# Changing an antibody Fv against the S4 domain of pseudouridine synthase A

Target sequence: MRLDKFLCDALGTTRKEATQLLKSGEVTVDDVVQKSGAFKLKETSCVEWQGREITLHGPRYIMMHKP

Starting Fv: VH: EVQLVESGGGLVQPGGSLRLSCAASGFTSNIYIMHWVRQAPGKGLEWVASIFVPLGLPSYADSVKGRFTISADTSKNTAYLQMNSLRAEDTAVYYCARKGDYDDPDSEIIYGLAYWGQGTLVTVSS VL: DIQMTQSPSSLSASVGDRVTITCRASQSISSNLAWYQQKPGKAPKLLIYSTSILQSGVPSRFSGSRSGTDFTLTISSLQPEDFATYYCQQYYRLYTFGQGTKVEIK

The two are predicted to dock like this:
Amino acid sequence: MRLDKFLCDALGTTRKEATQLLKSGEVTVDDVVQKSGAFKLKETSCVEWQGREITLHGPRYIMMHKP
Amino acid sequence: EVQLVESGGGLVQPGGSLRLSCAASGFTSNIYIMHWVRQAPGKGLEWVASIFVPLGLPSYADSVKGRFTISADTSKNTAYLQMNSLRAEDTAVYYCARKGDYDDPDSEIIYGLAYWGQGTLVTVSS
Amino acid sequence: DIQMTQSPSSLSASVGDRVTITCRASQSISSNLAWYQQKPGKAPKLLIYSTSILQSGVPSRFSGSRSGTDFTLTISSLQPEDFATYYCQQYYRLYTFGQGTKVEIK
């Protein structure tokens, strides 16, 4: 799966929003910064933004857990 | 023109709470990352938290994780920092800051924090 | 956590001097380093990003360079308005600032 598609699916973003997040330089795959939306993820890949794991659940449970 | 204005600083007792606001104006895009950076009196700069707007995706420095919550209200172009369980070492001027590249589709991305607010002072003491 | 060790903590120099400030990253950060200038009572001002790219409006006497994990800010000919504190900042993984270098004009 392409990294940009993963972010679109996981975060509910447009392709443009995913591209801008990647260009920030703050997304890592397996602790390596990835700026290319074309990067191919493995099934075991761990995608993080600034140290927070992004999954296909996305950030929804984070917002629902707000105190 | 882009402007950032912090508010909500003040005096608070240890263990107390405070909510800071960062009002943004002059954006042409709703896609950006807002940062909070603090500076204790006479000390250096310390990054505190970031949020990717509009998605509300946050990150935190270890020194504040579990105590501070960053959020954003896109309808008001405002980011917030909820500070709980405040300690004396949280005493600082708090700045909001952001990169400049998300509002200019015709130029190269500026990877540094090009825009800063004036800061708001938080004092945690008895 | 990536640590940024900045040196010196302070220096005094005369107008016209070449001034060099260094930061060392605790691990590789590629070229993901910025430099900021801060004057008393004011917010920081971005000088340089991506190691060596000058922000718009920054005088050409400022330059940045890299050797491995060592990063250098150079002021080729110090001016009176360059009296300030300078910070490096990595943005490879989260954000970390150096401790700052105060530059005083003799």
């Amino acid at each position: 799966m392409r990294l940009d598609k993963f972010l679109c699916d996981a975060l509910g973003t447009t392709r443009k929003e995913a591209t801008q997040l990647l260009k920030s330089g703050e997304v890592t795959v397996d602790d390596v910064v990835q700026k290319s939306g074309a990067f191919k993820l493995k099934e075991t890949s761990c995608v993080e933004w600034q140290g927070r794991e992004i999954t296909l659940h996305g950030p929804r449970y984070i917002m629902m857990h707000k105190p | 023109e882009v402007q950032l204005v912090e508010s909500g600083g003040g005096l608070v007792q240890p263990g107390g709470s405070l909510r800071l606001s960062c009002a943004a104006s002059g954006f042409t895009s709703n896609i950006y990352i807002m940062h909070w950076v603090r500076q204790a009196p006479g000390k250096g700069l310390e990054w505190v938290a970031s949020i990717f707007v509009p998605l509300g995706l946050p990150s935190y420095a270890d020194s504040v994780k579990g105590r501070f919550t960053i959020s954003a209200d896109t309808s008001k172009n405002t980011a917030y920092l909820q500070m709980n369980s405040l300690r004396a070492e949280d005493t600082a001027v708090y700045y909001c800051a952001r990169k400049g590249d998300y509002d200019d589709p015709d130029s190269e991305i500026i990877y540094g924090l090009a825009y800063w607010g004036q800061g708001t002072l938080v004092t945690v003491s008895s | 956590d990536i640590q940024m060790t900045q040196s010196p903590s302070s220096l005094s120099a005369s107008v016209g001097d070449r001034v060099t400030i260094t930061c060392r990253a605790s691990q590789s950060i590629s070229s993901n380093l910025a430099w900021y200038q801060q004057k008393p009572g004011k917010a920081p001002k971005l000088l340089i990003y991506s190691t060596s790219i000058l922000q718009s409006g920054v005088p050409s006497r400022f330059s940045g360079s890299r050797s491995g994990t060592d990063f250098t800010l150079t002021i080729s000919s110090l001016q009176p308005e360059d009296f300030a504190t300078y910070y490096c900042q990595q943005y490879y993984r989260l954000y970390t600032f150096g401790q700052g270098t105060k530059v005083e004009i003799k």

The target is the S4 RNA-binding domain of ribosomal small subunit pseudouridine synthase A from Vibrio cholerae O1. Binder residues carry H: (heavy) or L: (light) and are numbered sequentially along each chain; unprefixed residues are the target's.

The site combines hydrophobic Leu11, Leu21 and Trp49 with polar groups, including helical Glu17, Gln20 and Ser24, loop residues Glu26, Asp31 and Gln50, and Glu48 on a strand. Every structure and effect on binding here comes from computation, not experiment. Each design is compared with the parent sequence, meaning the best so far.

## Design 1: H:L55Y, L:L94S

H:Leu55 rests against Leu11 and Thr13, and L:Leu94 against Gln50. For this variant, predicted binding strength shrinks, so the parent stays. No reliable pose emerges to explain why, though tyrosine may be too bulky and serine too small.

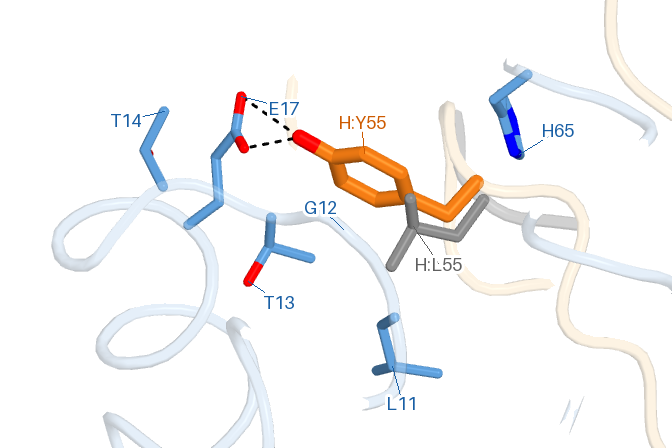
H:L55Y near Leu11, Thr13 and Glu17, with the old side chain gray, the new one orange and target residues blue. Only one of the repeated predictions is pictured each time, with dashes for its possible hydrogen bonds; only those that persist from model to model count as bonds in the text.

## Design 2: H:I31Y, H:F52Y, H:Y102N

H:Ile31 lies along Lys16, Glu17 and Gln20, H:Phe52 meets Leu21 and Trp49, and H:Tyr102 touches Gln20. The changes are predicted to make the Fv bind far worse and are dropped. The pose is uncertain; burying a hydroxyl at H:52 is one possible cost.

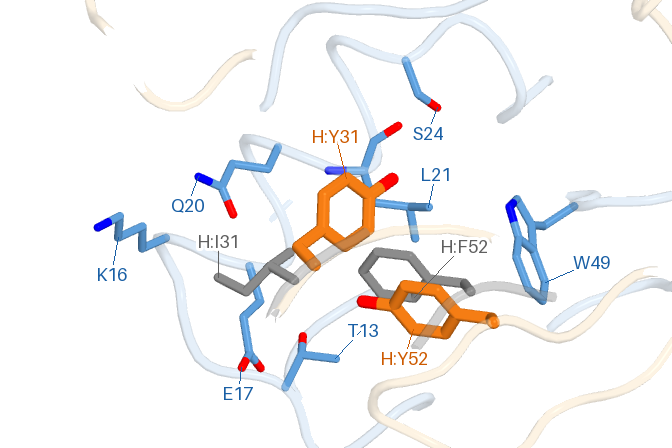
H:F52Y and H:I31Y with Lys16, Glu17, Gln20, Leu21 and Trp49.

## Design 3: H:I51L, H:L55F

H:Ile51 has no lasting target contact, while H:Leu55 touches Leu11 and Thr13. The computed effect on binding is a large reduction, and the parent stands. Without a dependable pose, crowding by another ring at H:55 is only a guess.

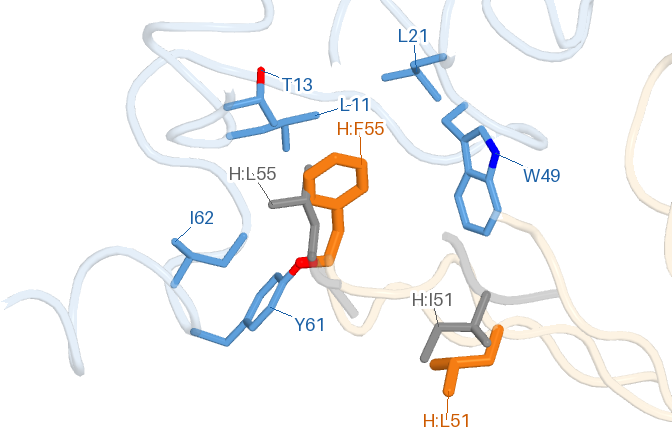
H:L55F and H:I51L with Leu11, Thr13, Leu21 and Trp49.

## Design 4: H:L57V, H:K99V

H:Leu57 leans on Trp49, while H:Lys99 forms a salt bridge with Glu26 and hydrogen-bonds to the Ser24 backbone. The pair is predicted to leave a much poorer binder and is discarded. The complex cannot be placed confidently, but valine can make neither of lysine's polar interactions, a plausible cause.

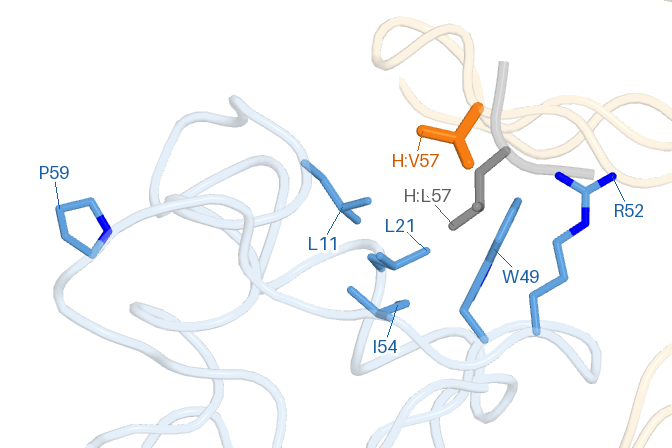
H:L57V with Leu11, Leu21, Trp49 and Arg52.

## Design 5: H:L55I, H:I110P

H:Leu55 in CDR-H2 contacts Leu11 and Thr13; H:Ile110 in CDR-H3 has no regular partner. Predicted binding strength grows, making this the parent sequence.

H:Ile55 keeps the same neighbours and H:Pro110 stays off the target. H:Leu57 gains Arg52, while H:Tyr111 loses its hydrogen bond to the Lys23 backbone. Isoleucine's branching may fit better, or proline may stiffen its loop.

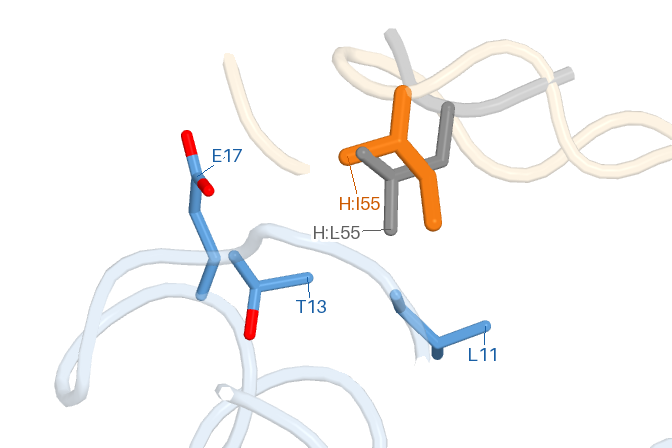
H:L55I beside Leu11, Thr13 and Glu17.

## Design 6: H:D101I, L:Y91F

Neither H:Asp101 in CDR-H3 nor L:Tyr91 in CDR-L3 consistently touches the target. The changes make the Fv bind better in the model, and both carry forward.

L:Phe91 only grazes Glu26 and Gln50, and H:Ile101 finds no stable partner, so contacts explain little. Removing a negative charge near an acidic site may help.

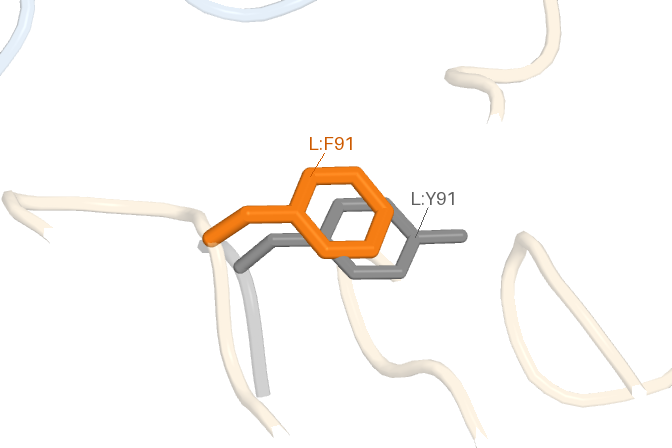
L:Y91F, with no target residue close enough to draw.

## Design 7: H:P54Q, L:R93N

H:Pro54 sits against Glu17, and L:Arg93 forms a salt bridge with Glu48. The expected effect on binding is a steep reduction, so neither is kept. No trustworthy pose results, but losing the charge pair, proline's rigidity or both could be responsible.

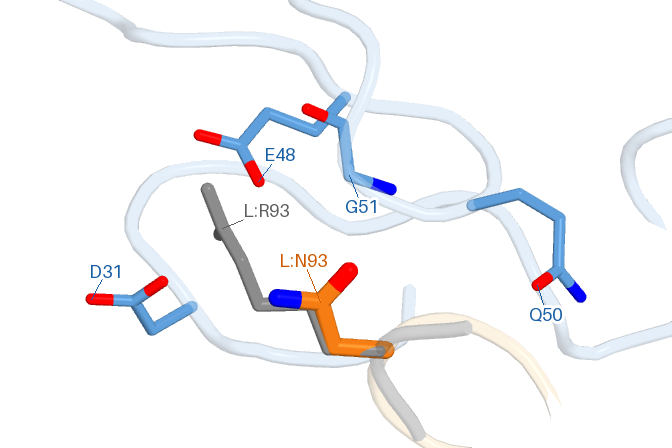
L:R93N laid onto the parent's pose, near Asp31, Glu48, Gln50 and Gly51.

## Design 8: H:I33L, H:Y102M

H:Ile33 in CDR-H1 touches Trp49, and H:Tyr102 touches Gln20. These changes are predicted to leave a poorer binder, and the parent stays.

H:Leu33 still reaches Trp49, but H:Met102 merely brushes Gln20 and Lys23, and L:Asn32 loses its hydrogen bond to the Gly25 backbone. Flexible methionine may be a poor substitute for a flat ring.

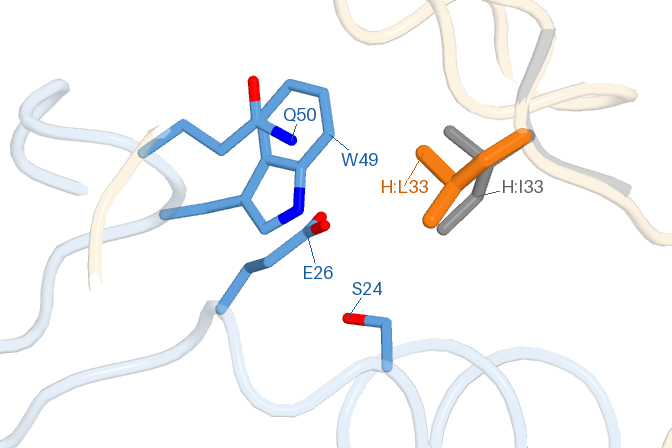
H:I33L near Ser24, Glu26, Trp49 and Gln50, with the parent laid onto the new pose.

## Design 9: H:Y102D, L:R93Y

H:Tyr102 again starts against Gln20, and L:Arg93 paired with Glu48. Modelled binding strength shrinks, and the variant is set aside.

Neither new residue holds a contact. The pose shifts, separating H:Ile33 and H:Phe52 from Trp49 and H:Leu57 from Leu11. The old residues may therefore help position the hydrophobic contacts.

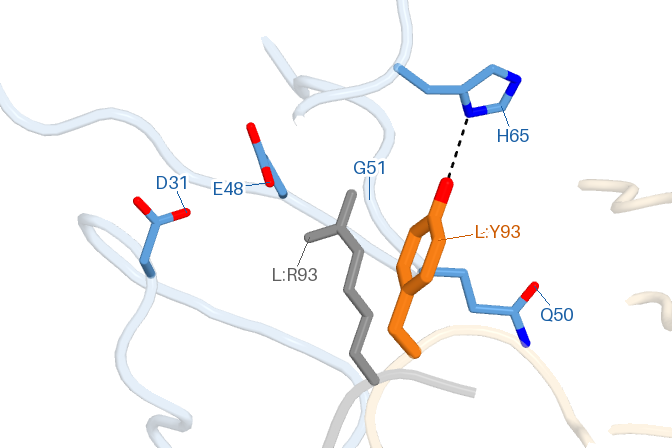
L:R93Y with Asp31, Glu48, Gln50 and Gly51.

## Design 10: H:I33F, H:P58T, H:E108G

H:Ile33 contacts Trp49, the H:Pro58 backbone hydrogen-bonds to Arg52, and H:Glu108 has no steady partner. Together the changes are predicted to make the Fv bind better, and all enter the parent sequence.

H:Phe33 now meets Leu21 and Ser24, H:Thr58 keeps the backbone bond, and H:Gly108 stays free. H:Leu57 gains Leu21, although H:Phe52 loses Trp49 and L:Leu94 no longer rests on Gln50. The larger ring may fill space against the helix, but its share is not isolated.

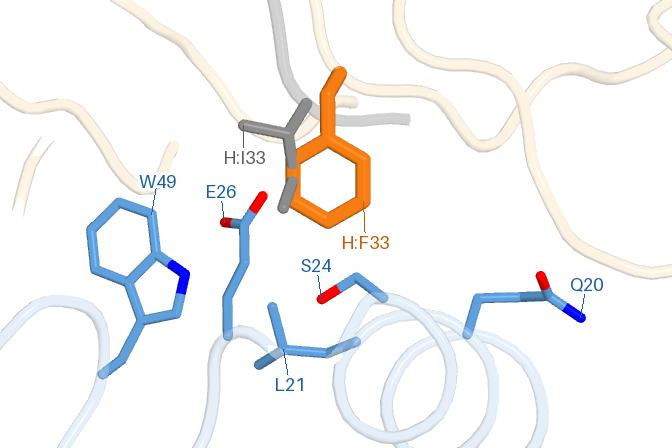
H:I33F among Gln20, Leu21, Ser24, Glu26 and Trp49.

## Design 11: H:I31W, H:F33V

H:Ile31 covers Lys16, Glu17 and Gln20, and H:Phe33 covers Leu21 and Ser24. The computed effect is a large reduction in binding, so both changes are dropped.

H:Trp31 misses Lys16, and H:Val33 only skims Glu26 and Gln50. H:Ser59 and L:Leu94 gain interactions with Gln50, but H:Pro54 loses Glu17, L:Asn32 loses Gly25 and L:Tyr92 loses Thr28. Valine probably leaves a gap, and tryptophan may disturb the fit.

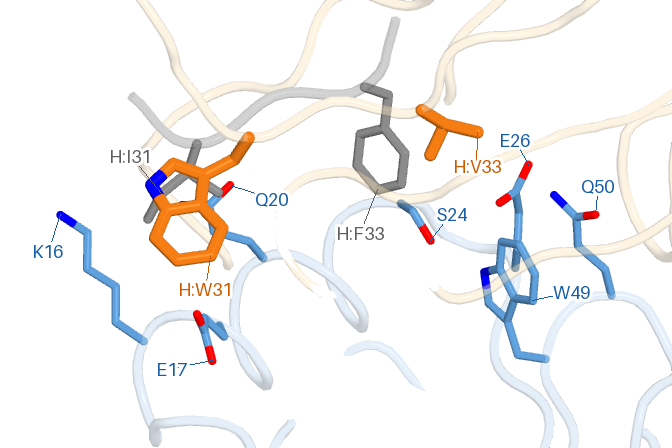
H:I31W and H:F33V with Lys16, Glu17, Gln20, Ser24, Glu26 and Gln50.

## Design 12: H:G56S, H:G100E

Neither H:Gly56 in CDR-H2 nor H:Gly100 in CDR-H3 steadily engages the target. The pair is predicted to leave a better binder, which becomes the parent sequence.

The new residues hold no contacts either, but H:Phe33 adds Glu26 and Trp49 while H:Leu57 releases Leu21. The benefit looks indirect, perhaps because replacing glycine restricts loop motion.

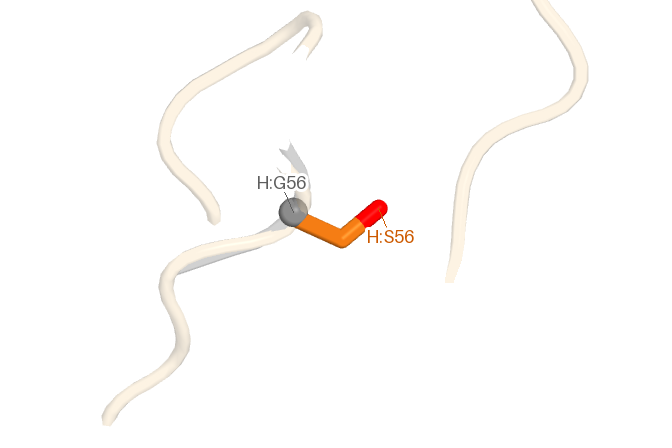
H:G56S, with no target residue within drawing range.

## Design 13: H:I55L, L:L94V, L:Y95E

H:Ile55 touches Leu11 and Thr13, and the L:Leu94 backbone hydrogen-bonds to Gln50. L:Tyr95 lies against Glu26 and Gln50, hydrogen-bonding to the former. Predicted binding strength shrinks sharply, and the parent stands.

H:Leu55 keeps the same neighbours and L:Val94 touches Gln50, but the backbone bonds from L:94 and L:Phe91 to Gln50 disappear. L:Glu95 puts a negative charge beside Glu26, making repulsion the leading suspect.

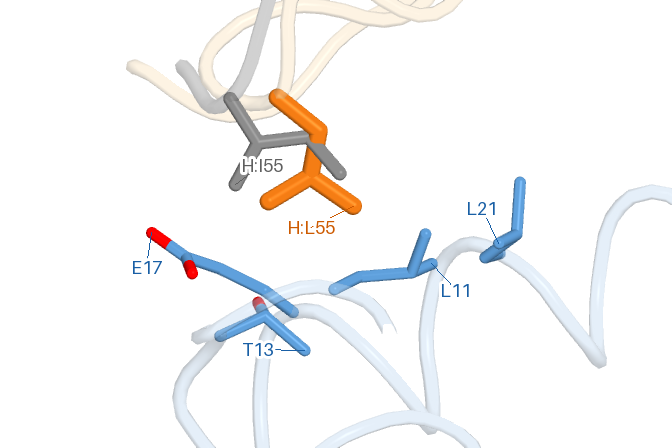
H:I55L beside Leu11, Thr13, Glu17 and Leu21.

## Design 14: H:Y111R, L:T51A

H:Tyr111 in CDR-H3 and L:Thr51 in CDR-L2 have no persistent contacts in the parent. With these changes the Fv is expected to bind about the same, so the parent is retained.

Both positions remain unengaged. The H:Gly108 backbone bonds to Lys35, and H:Pro110 reaches Gly25 and Lys35, apparently without net benefit.

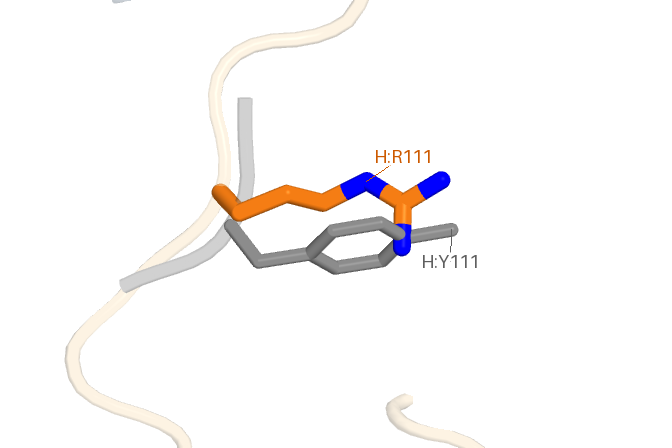
H:Y111R, with no target residue near enough to show.

## Design 15: H:F33T, H:G108D

H:Phe33 spans Leu21, Ser24, Glu26 and Trp49, while H:Gly108 has no stable partner. The predicted effect on binding is a large reduction, and neither change is kept.

H:Thr33 scarcely reaches Trp49. H:Asp108 contacts Lys35, including a backbone hydrogen bond, and L:Leu94 settles against Gln50, but these gains seem too small to replace the ring's packing.

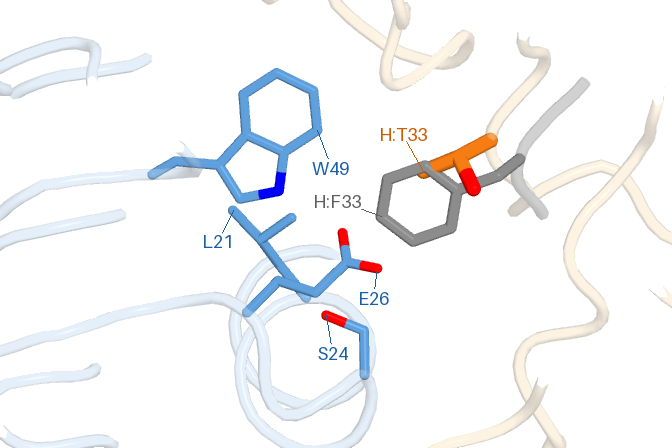
H:F33T with Leu21, Ser24, Glu26 and Trp49.

## The resulting Fv

Design 12 is the best overall, with predicted binding far better than the start. It carries H:I33F, H:L55I, H:G56S, H:P58T, H:G100E, H:D101I, H:E108G, H:I110P and L:Y91F.

Final Fv: VH: EVQLVESGGGLVQPGGSLRLSCAASGFTSNIYFMHWVRQAPGKGLEWVASIFVPISLTSYADSVKGRFTISADTSKNTAYLQMNSLRAEDTAVYYCARKEIYDDPDSGIPYGLAYWGQGTLVTVSS VL: DIQMTQSPSSLSASVGDRVTITCRASQSISSNLAWYQQKPGKAPKLLIYSTSILQSGVPSRFSGSRSGTDFTLTISSLQPEDFATYYCQQFYRLYTFGQGTKVEIK

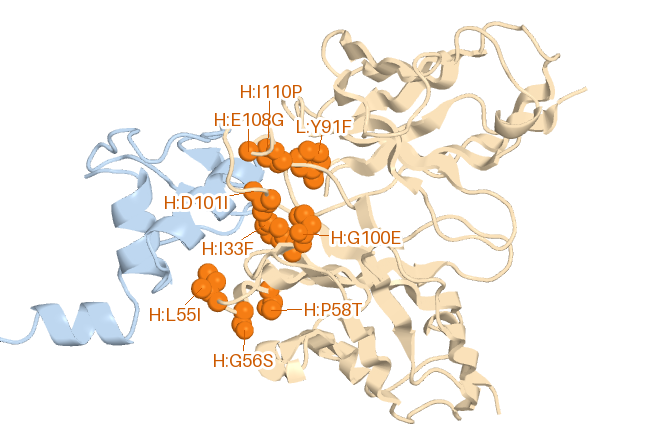
The final complex, with the target pale blue, the binder pale orange and side chains that differ from the start as orange spheres.

## What this target wants

Every design combines changes, so preferences at single positions are inferences. The predictions favor close hydrophobic packing: phenylalanine at H:33 across Leu21 and Trp49, H:Phe52 on Leu21, and aliphatic H:Ile55 and H:Leu57 by Leu11. H:Ile31, H:Pro54 and, in the final model, H:Ile101 cover the helix around Glu17 and Gln20.

They also favor positive charges and hydrogen-bond donors facing the acids: H:Lys99 and L:Tyr95 at Glu26, and L:Arg93 at Glu48. Backbone hydrogen bonds to Gln50 and Arg52 complete the interface, and loop positions without direct contacts are worth varying.

The predictions disfavor designs with small side chains at H:33, aromatic rings at H:31 or H:55, a replacement for H:Tyr102, neutral residues in either salt bridge, or an acid facing Glu26.